# A nanobody against a Geobacteraceae carboxypeptidase regulatory-like domain-containing protein

The surface this nanobody covers is a stretch of β-strands and adjoining loops, with hydrophobic and acidic side chains lying close together. It belongs to a carboxypeptidase regulatory-like domain-containing protein from Geobacteraceae.

Target sequence: MSEWEITRHQVAIAGKVTDSTTGRPLPGARISVSGLWDTLELNAALDGHFHVLDLENGTYHVEASMPGSGYGTGIKQVTITRNSEGKIQMAVAELQLACVH

Starting nanobody (VHH, 122 residues): QVQLVESGGGSAQPGGSLRLSCAVSGSISNLQVYGWFRQAPGKQRELVARINYRDGKKNYADSVKGRFTISRDNGWNTVYLQSNSLKPEDSAVYYCNVGASDAEEPFLARYWGQGTQVTVSS

Predicted complex (target, then binder):
């Protein structure tokens, strides 16, 4: 995360994608974050982590996949809220993908 | 380092028109969507209009359909909201917003401008 984004933005979702059996991170997993009006996409880092900044309050679906790899998808619903000072209450999205072969 | 600057707000009479502009500067990797949101005093921020970067599809809140039009220039440096047939209930601070991801780091962000006030007299 760049220095500029860290100082000016709030993390709404901190996530990680792992193999459900071994617990090892899944590098580059495709991440889809869906809210009411749009879906945004990114790829997780080599260590399986990803971040989503500055979401509006509401409920989001986070989906992780490894296309072409024999893994199933992982889905988690998270709810984003802000406290009385307007600070986002960071949600954690740990997504464990099952290998199907 | 993305900056969004809204302009074009101000006062209008009922039935009048305003054209809001959102100037976008800085580096935007993997731009996915622009939106216009608004917030009236004591209310939650609500979506007004959005335009998908990849296919240009537009969506509007029911309260503004047929009266407001979202558009953009060819280079996506400026996004507009043409606001016609204004009503007192359209009075709010209007915010431009961009949804994008970073090409180098694994994050998604929604970038917000500081807002422009629209006031429609009652």
């Amino acid at each position: 995360m760049s220095e500029w984004e860290i100082t000016r933005h709030q993390v709404a979702i901190a996530g990680k994608v792992t193999d459900s059996t071994t617990g090892r991170p899944l590098p580059g997993a495709r991440i889809s974050v869906s809210g009411l009006w749009d879906t945004l996409e990114l790829n997780a880092a080599l260590d399986g982590h990803f971040h989503v900044l500055d979401l509006e309050n509401g409920t989001y679906h986070v989906e992780a996949s490894m296309p072409g790899s024999g893994y199933g998808t992982g889905i988690k619903q998270v709810t984003i809220t802000r406290n009385s000072e307007g600070k986002i209450q960071m949600a954690v999205a740990e997504l464990q993908l099952a290998c199907v072969h | 380092q993305v900056q969004l600057v809204e302009s074009g707000g101000g006062s209008a009479q009922p039935g009048g028109s305003l054209r809001l502009s959102c100037a976008v500067s800085g580096s935007i990797s993997n731009l996915q969507v622009y939106g216009w949101f608004r917030q009236a005093p004591g209310k939650q921020r609500e979506l007004v209009a959005r335009i998908n970067y990849r296919d240009g599809k537009k969506n509007y809140a029911d309260s503004v359909k047929g009266r407001f039009t979202i558009s953009r220039d060819n280079g996506w440096n400026t996004v507009y909201l043409q606001s016609n047939s204004l009503k007192p209930e359209d009075s709010a601070v209007y915010y431009c917003n961009v949804g994008a991801s970073d090409a180098e780091e694994p994050f998604l962000a929604r970038y917000w401008g500081q807002g422009t006030q629209v006031t429609v007299s009652s």

All structures and binding outcomes here are predictions about the interface, untested by experiment. Numbering runs sequentially along each chain and follows no antibody scheme. Mutations are always in the binder, and each mutant is built from and compared with the working design, the best sequence so far.

## CDR3 and the CDR2 arginines

The first mutant combines R54E in CDR2 with L108F and Y111F in CDR3. The starting design cannot be placed reliably on the target, so the old residues have no assignable contacts. The mutations are expected to weaken the complex. The mutant also lacks a dependable placement, leaving the loss unexplained.

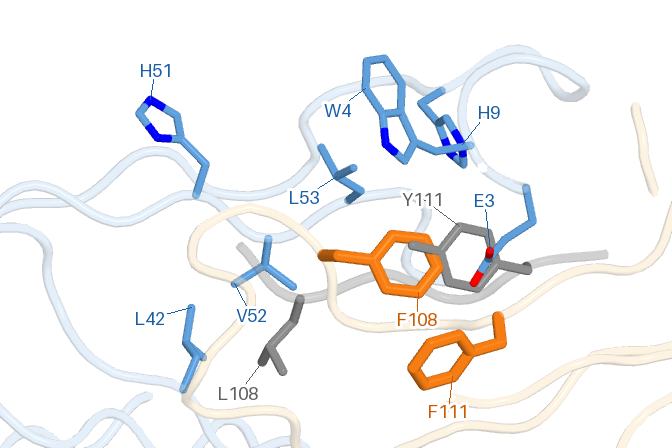
L108F and Y111F near target His9, Leu42, His51 and Leu53, with old side chains in gray, new ones in orange and target residues in blue. Only one of the repeated predictions is pictured each time, with dashes for its possible hydrogen bonds; a bond that most other predictions lack is treated as absent in the text.

F107T, A109T and R110Y change CDR3 residues that likewise have no defined contacts. This mutant is predicted to bind more strongly, and it becomes the working design. A clear binding mode emerges, with Thr107 and Thr109 against target Leu53 and Tyr110 against target Leu40 and Leu55. Tyrosine plausibly suits these leucines better than arginine does, although no single mutation can be credited.

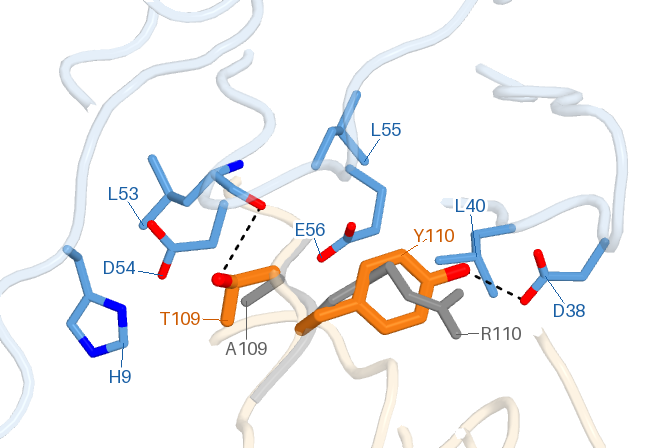
R110Y and A109T with target Asp38, Leu40, Leu53 and Leu55.

R50P replaces a CDR2 arginine that rests on target Trp37 and forms a salt bridge with target Asp38, while G99S replaces a CDR3 glycine that grazes target Leu40. The pair makes predicted binding much weaker. No reliable complex remains. The lost salt bridge, proline's backbone restrictions or crowding at position 99 could each contribute.

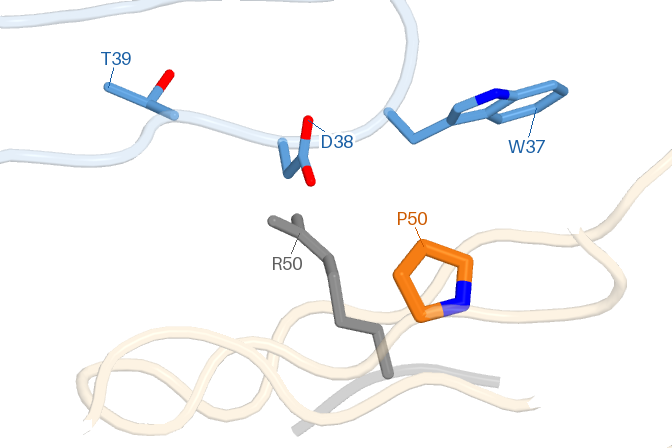
R50P with target Trp37, Asp38 and Thr39.

Y110N exchanges the ring lying against target Leu40 and Leu55 for a small amide. With this mutation, the binder is predicted to underperform the working design. Its position on the target becomes uncertain, suggesting that asparagine is too short and polar to cover these leucines.

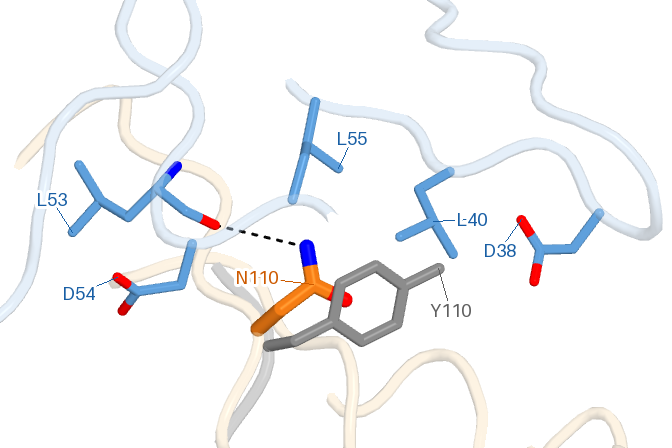
Y110N with target Asp38, Leu40 and Leu55.

## The strand around target His51 and its neighbors

T107Y enlarges a residue that touches target Leu53. Predicted affinity turns out about the same, and threonine stays. Tyr107 reaches target Met1, Glu5, His51 and Leu53 and hydrogen-bonds to that glutamate, so a wider footprint does not by itself improve a design.

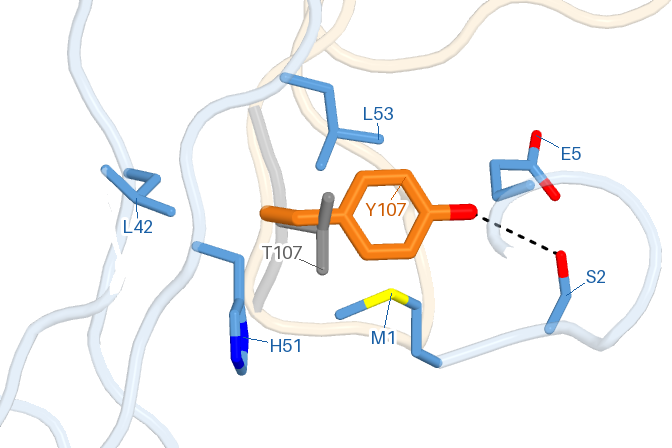
T107Y with target Met1, Glu5, His51 and Leu53.

The next mutant carries R50H, R54Y and P106Y. Arg50 contacts target Trp37 and Asp38, and Arg54 forms a salt bridge with target Glu41. Pro106 sits against target Ala44, Ala45, His49 and Phe50, pairing its backbone with target His51. According to the prediction, the mutant binds far worse than the working design. It has no settled orientation, perhaps because it gives up salt bridges while forcing a large ring into proline's space.

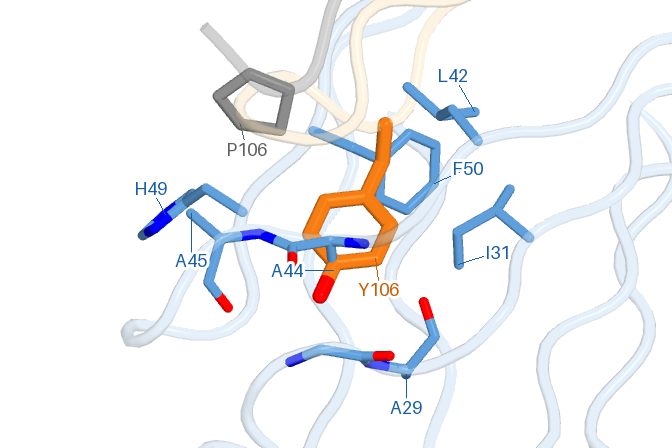
P106Y, laid onto the earlier design's pose, with target Ala44, Ala45, His49 and Phe50.

L108I alters a side chain nestled against target Leu40, Leu42 and Val52, where the binder's backbone hydrogen-bonds to that of target His51 and Leu53. It is expected to strengthen the complex greatly and is carried forward. Ile108 keeps the same partners, while in CDR2 Asn52 gains hydrogen bonds to the backbone of target Trp37 and Thr39, and Arg54 settles against target Glu41. Being β-branched, isoleucine favors an extended backbone, which may steady the strand pairing and help seat CDR2.

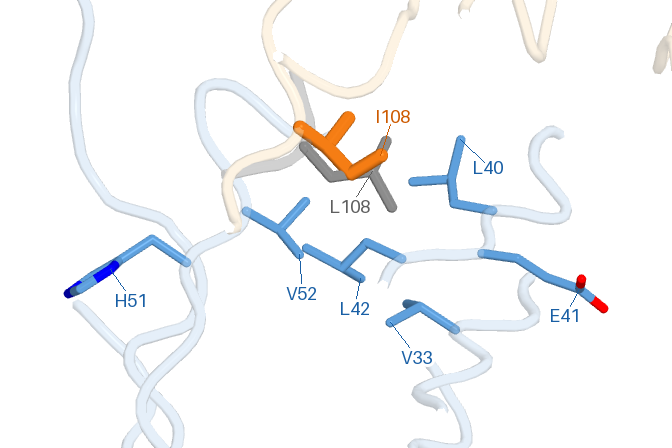
L108I with target Leu40, Leu42, His51 and Val52.

N52G, P106L and I108L together remove the hydrogen-bonding Asn52 side chain, replace the proline beside target Ala44 and Ala45, and restore leucine against target Leu40, Leu42 and Val52. This mutant is predicted to bind much less strongly. It cannot be positioned with confidence. Undoing L108I is a likely contributor, though the other mutations may add to the loss.

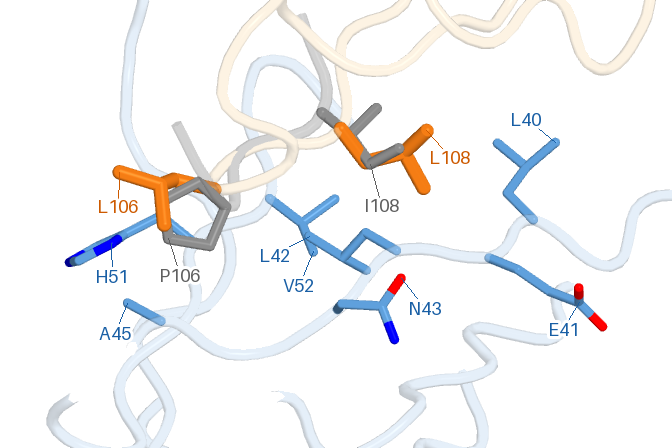
I108L and P106L with target Leu40, Leu42, Ala45 and Val52.

## The patch from target Trp37 to Glu41

N52Q lengthens the amide that bonds to the backbone of target Trp37 and Thr39. It makes little difference to modelled binding and is not kept. Gln52 holds only the bond to target Trp37, and Arg54 loses its close packing against target Glu41, so these finer details appear to have some latitude.

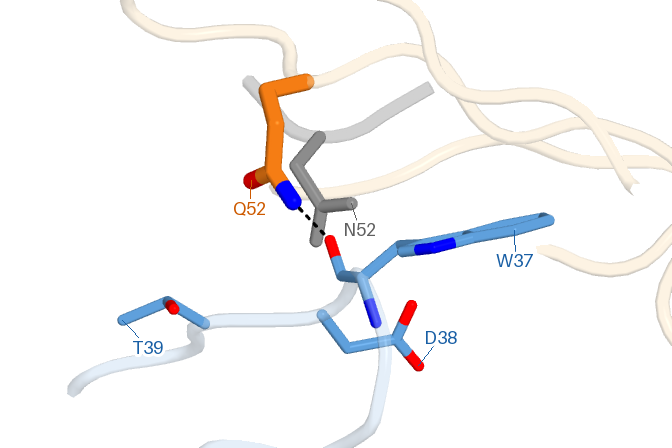
N52Q with target Trp37, Asp38 and Thr39.

R50Y, R54Q and Y110L replace the arginines paired with target Asp38 and Glu41, plus a tyrosine that now hydrogen-bonds to target Asp38 and leans on target Asp54 and Leu55. With these mutations, the binder is predicted to track the working design closely, and they are not adopted. Tyr50 lies against target Trp37 and Asp38, bonding to the latter's backbone, while Gln54 finds no lasting partner. Leu110 touches target Trp37, Asp54 and Leu55 and pairs its backbone with target Leu53. Nearby contacts shift, with binder Val33 and Phe37 meeting target Trp37 as binder Leu47 and Asn52 leave it. The new packing may offset the missing salt bridges.

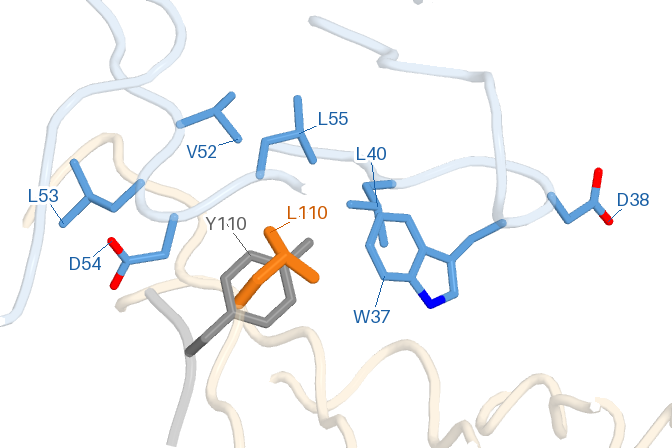
Y110L with target Trp37, Leu53, Asp54 and Leu55.

N52Q, R54K and Y110N change the residues facing, respectively, the backbone of target Trp37 and Thr39, target Glu41, and target Asp38, Asp54 and Leu55. Computed affinity turns out lower. Gln52 touches target Asp38, and Asn110 bonds to the backbone of target Leu53 while staying against target Asp54 and Leu55. Lys54, however, lies near target Arg30, and framework Arg45 near target Arg82. Charge repulsion and the smaller hydrophobic surface at position 110 are both plausible costs.

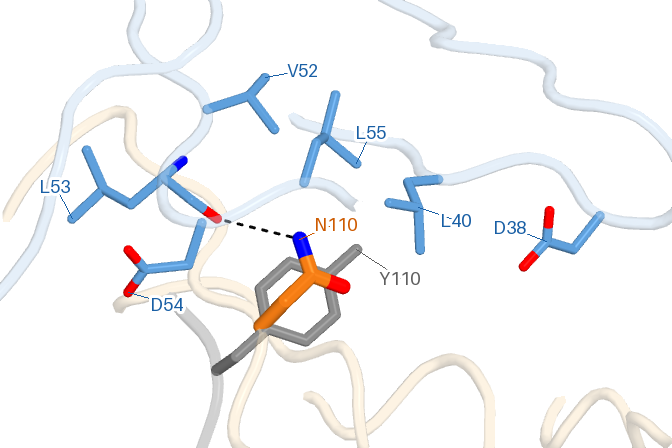
Y110N with target Leu53, Asp54 and Leu55.

## CDR3 along the target's leucines and acidic loop

P106L, I108T and Y110T alter the proline by target Ala44, Ala45 and Phe50, the isoleucine on target Leu40, Leu42 and Val52, and the tyrosine by target Leu55. The prediction has this mutant binding far worse than the working design. No trustworthy arrangement emerges. Threonine is β-branched like isoleucine but smaller and polar, so branching alone may be insufficient, although the accompanying mutations cloud that reading.

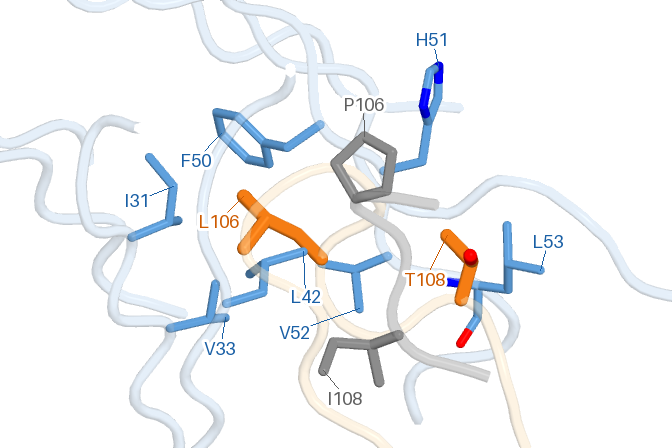
I108T and P106L, laid onto the earlier design's pose, with target Leu42, Phe50, His51 and Val52.

Y110K puts a positive charge in place of the ring contacting target Asp38, Asp54 and Leu55. It is expected to weaken the complex sharply. Lys110 does form salt bridges with target Asp38 and Glu56, but the ring's packing disappears, as do the bonds from Asn52 to the target backbone. Charged groups are costly to pull out of water, and pairing them here apparently cannot replace hydrophobic contact.

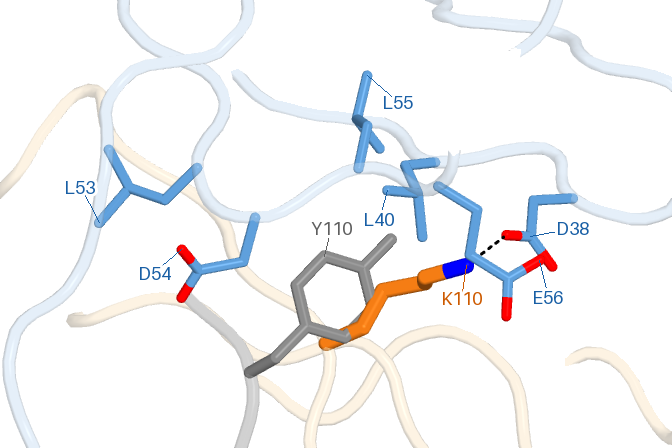
Y110K with target Asp38, Leu55 and Glu56.

T107Y and Y110R replace the threonine against target His51 and Leu53 and the tyrosine against target Asp54 and Leu55. The mutant is expected to bind far less strongly. Its contacts cannot be assigned reliably. Since T107Y alone is about neutral in an earlier working design, suspicion falls on arginine, in line with the lysine result.

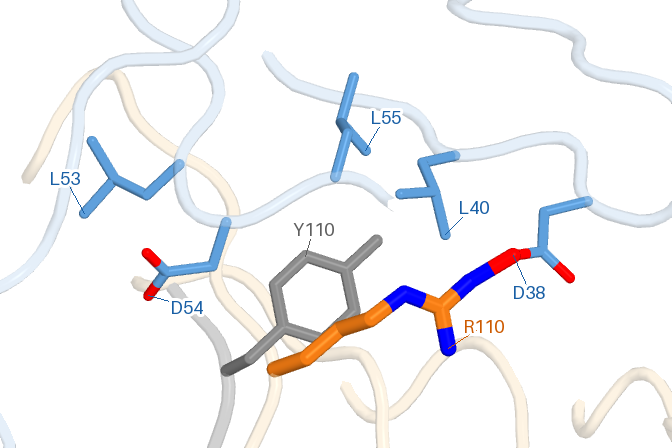
Y110R with target Asp38, Leu40, Asp54 and Leu55.

R54Q, N59F and I108W change the partner of target Glu41, a CDR2 asparagine touching target Trp37, and the isoleucine on target Leu40, Leu42 and Val52. Together they make predicted binding much weaker. The nanobody loses its defined placement. Tryptophan may be too bulky for a site where the backbones run so close, but its effect is not isolated.

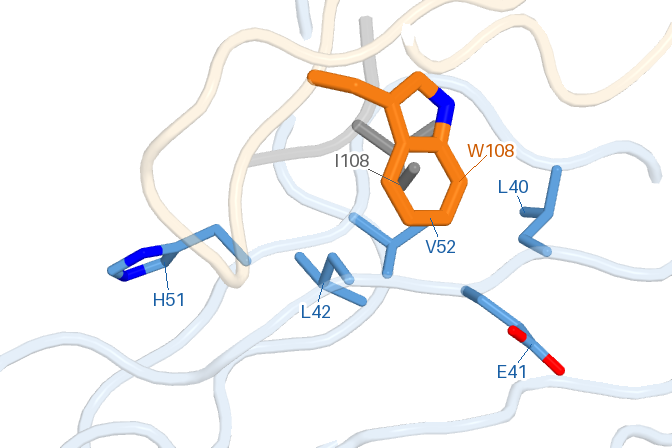
I108W, laid onto the earlier design's pose, with target Leu40, Leu42 and Val52.

## The stretch from target Leu42 to Ala45

S101Y replaces a CDR3 serine that only brushes target Glu41 and Leu42, and P106A trims the proline against target Ala44, Ala45 and Phe50. With both included, the binder is predicted to outbind the working design, and both are kept. Tyr101 covers target Leu42 and hydrogen-bonds to the backbone of target Asn43. Ala106 lets go of target Phe50 but retains the alanine contacts and backbone pairing with target His51. Better coverage of the leucine could explain the gain, though either mutation may contribute.

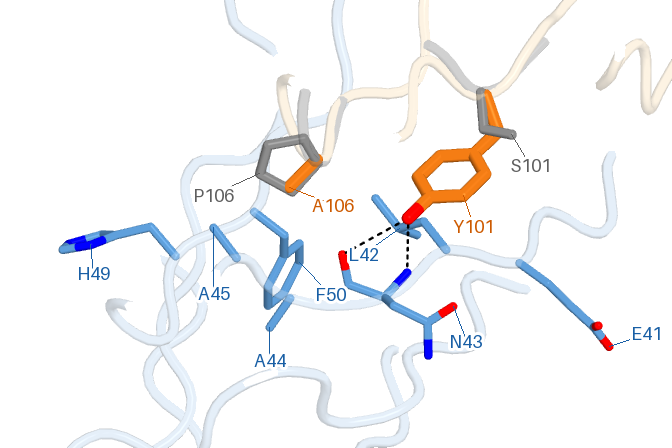
P106A and S101Y with target Leu42, Asn43, Ala44 and Ala45.

N52Q, Y101F and T107A alter the amide bonded to target Trp37 and Thr39, the tyrosine at target Leu42 and Asn43, and the threonine on target His51 and Leu53. Predicted affinity turns out far lower. No dependable complex is found. N52Q alone is tolerated earlier, which points tentatively to the missing tyrosine hydroxyl, the smaller residue at 107 or their combination with glutamine.

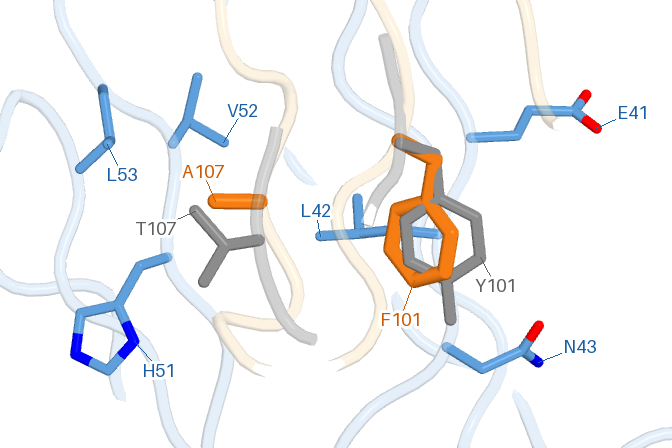
Y101F and T107A, laid onto the earlier design's pose, with target Leu42, Asn43, His51 and Leu53.

## The whole interface

The best design carries S101Y, P106A, F107T, L108I, A109T and R110Y. It is predicted to bind far better than the start, with a confidently modelled interface.

Final sequence: QVQLVESGGGSAQPGGSLRLSCAVSGSISNLQVYGWFRQAPGKQRELVARINYRDGKKNYADSVKGRFTISRDNGWNTVYLQSNSLKPEDSAVYYCNVGAYDAEEATITYYWGQGTQVTVSS

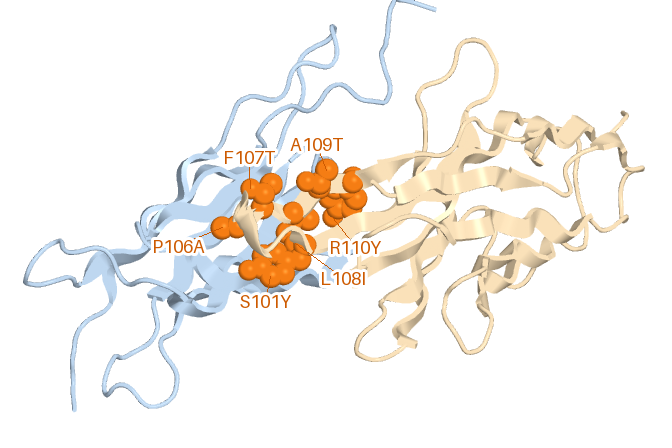
The final complex, with the target in pale blue, the binder in pale orange and side chains that differ from the start as orange spheres.

The predictions favor a CDR3 whose backbone at positions 106 and 108 pairs with target His51 and Leu53. The clearest preference is isoleucine over leucine at 108, against target Leu40, Leu42 and Val52. Position 110 suits a sizeable uncharged side chain, either tyrosine or, in one combination, leucine. Tyr101 and Ala106 are favored as a pair, and position 107 accepts threonine or tyrosine.

In CDR2, Arg50 and Arg54 meet target Asp38 and Glu41, an amide at 52 bonds to the target backbone, and Asn59 touches target Trp37. The salt bridges appear replaceable when other packing compensates. The framework also takes part, with binder Leu47 on target Trp37, binder Phe37 and Arg45 at target Glu56, and binder Trp112 on target Ile6.

The predictions disfavor asparagine or a positive charge at 110, despite the nearby acids. Proline or histidine at 50, larger residues at 106, and threonine or tryptophan at 108 also look risky, although each appears only alongside other mutations.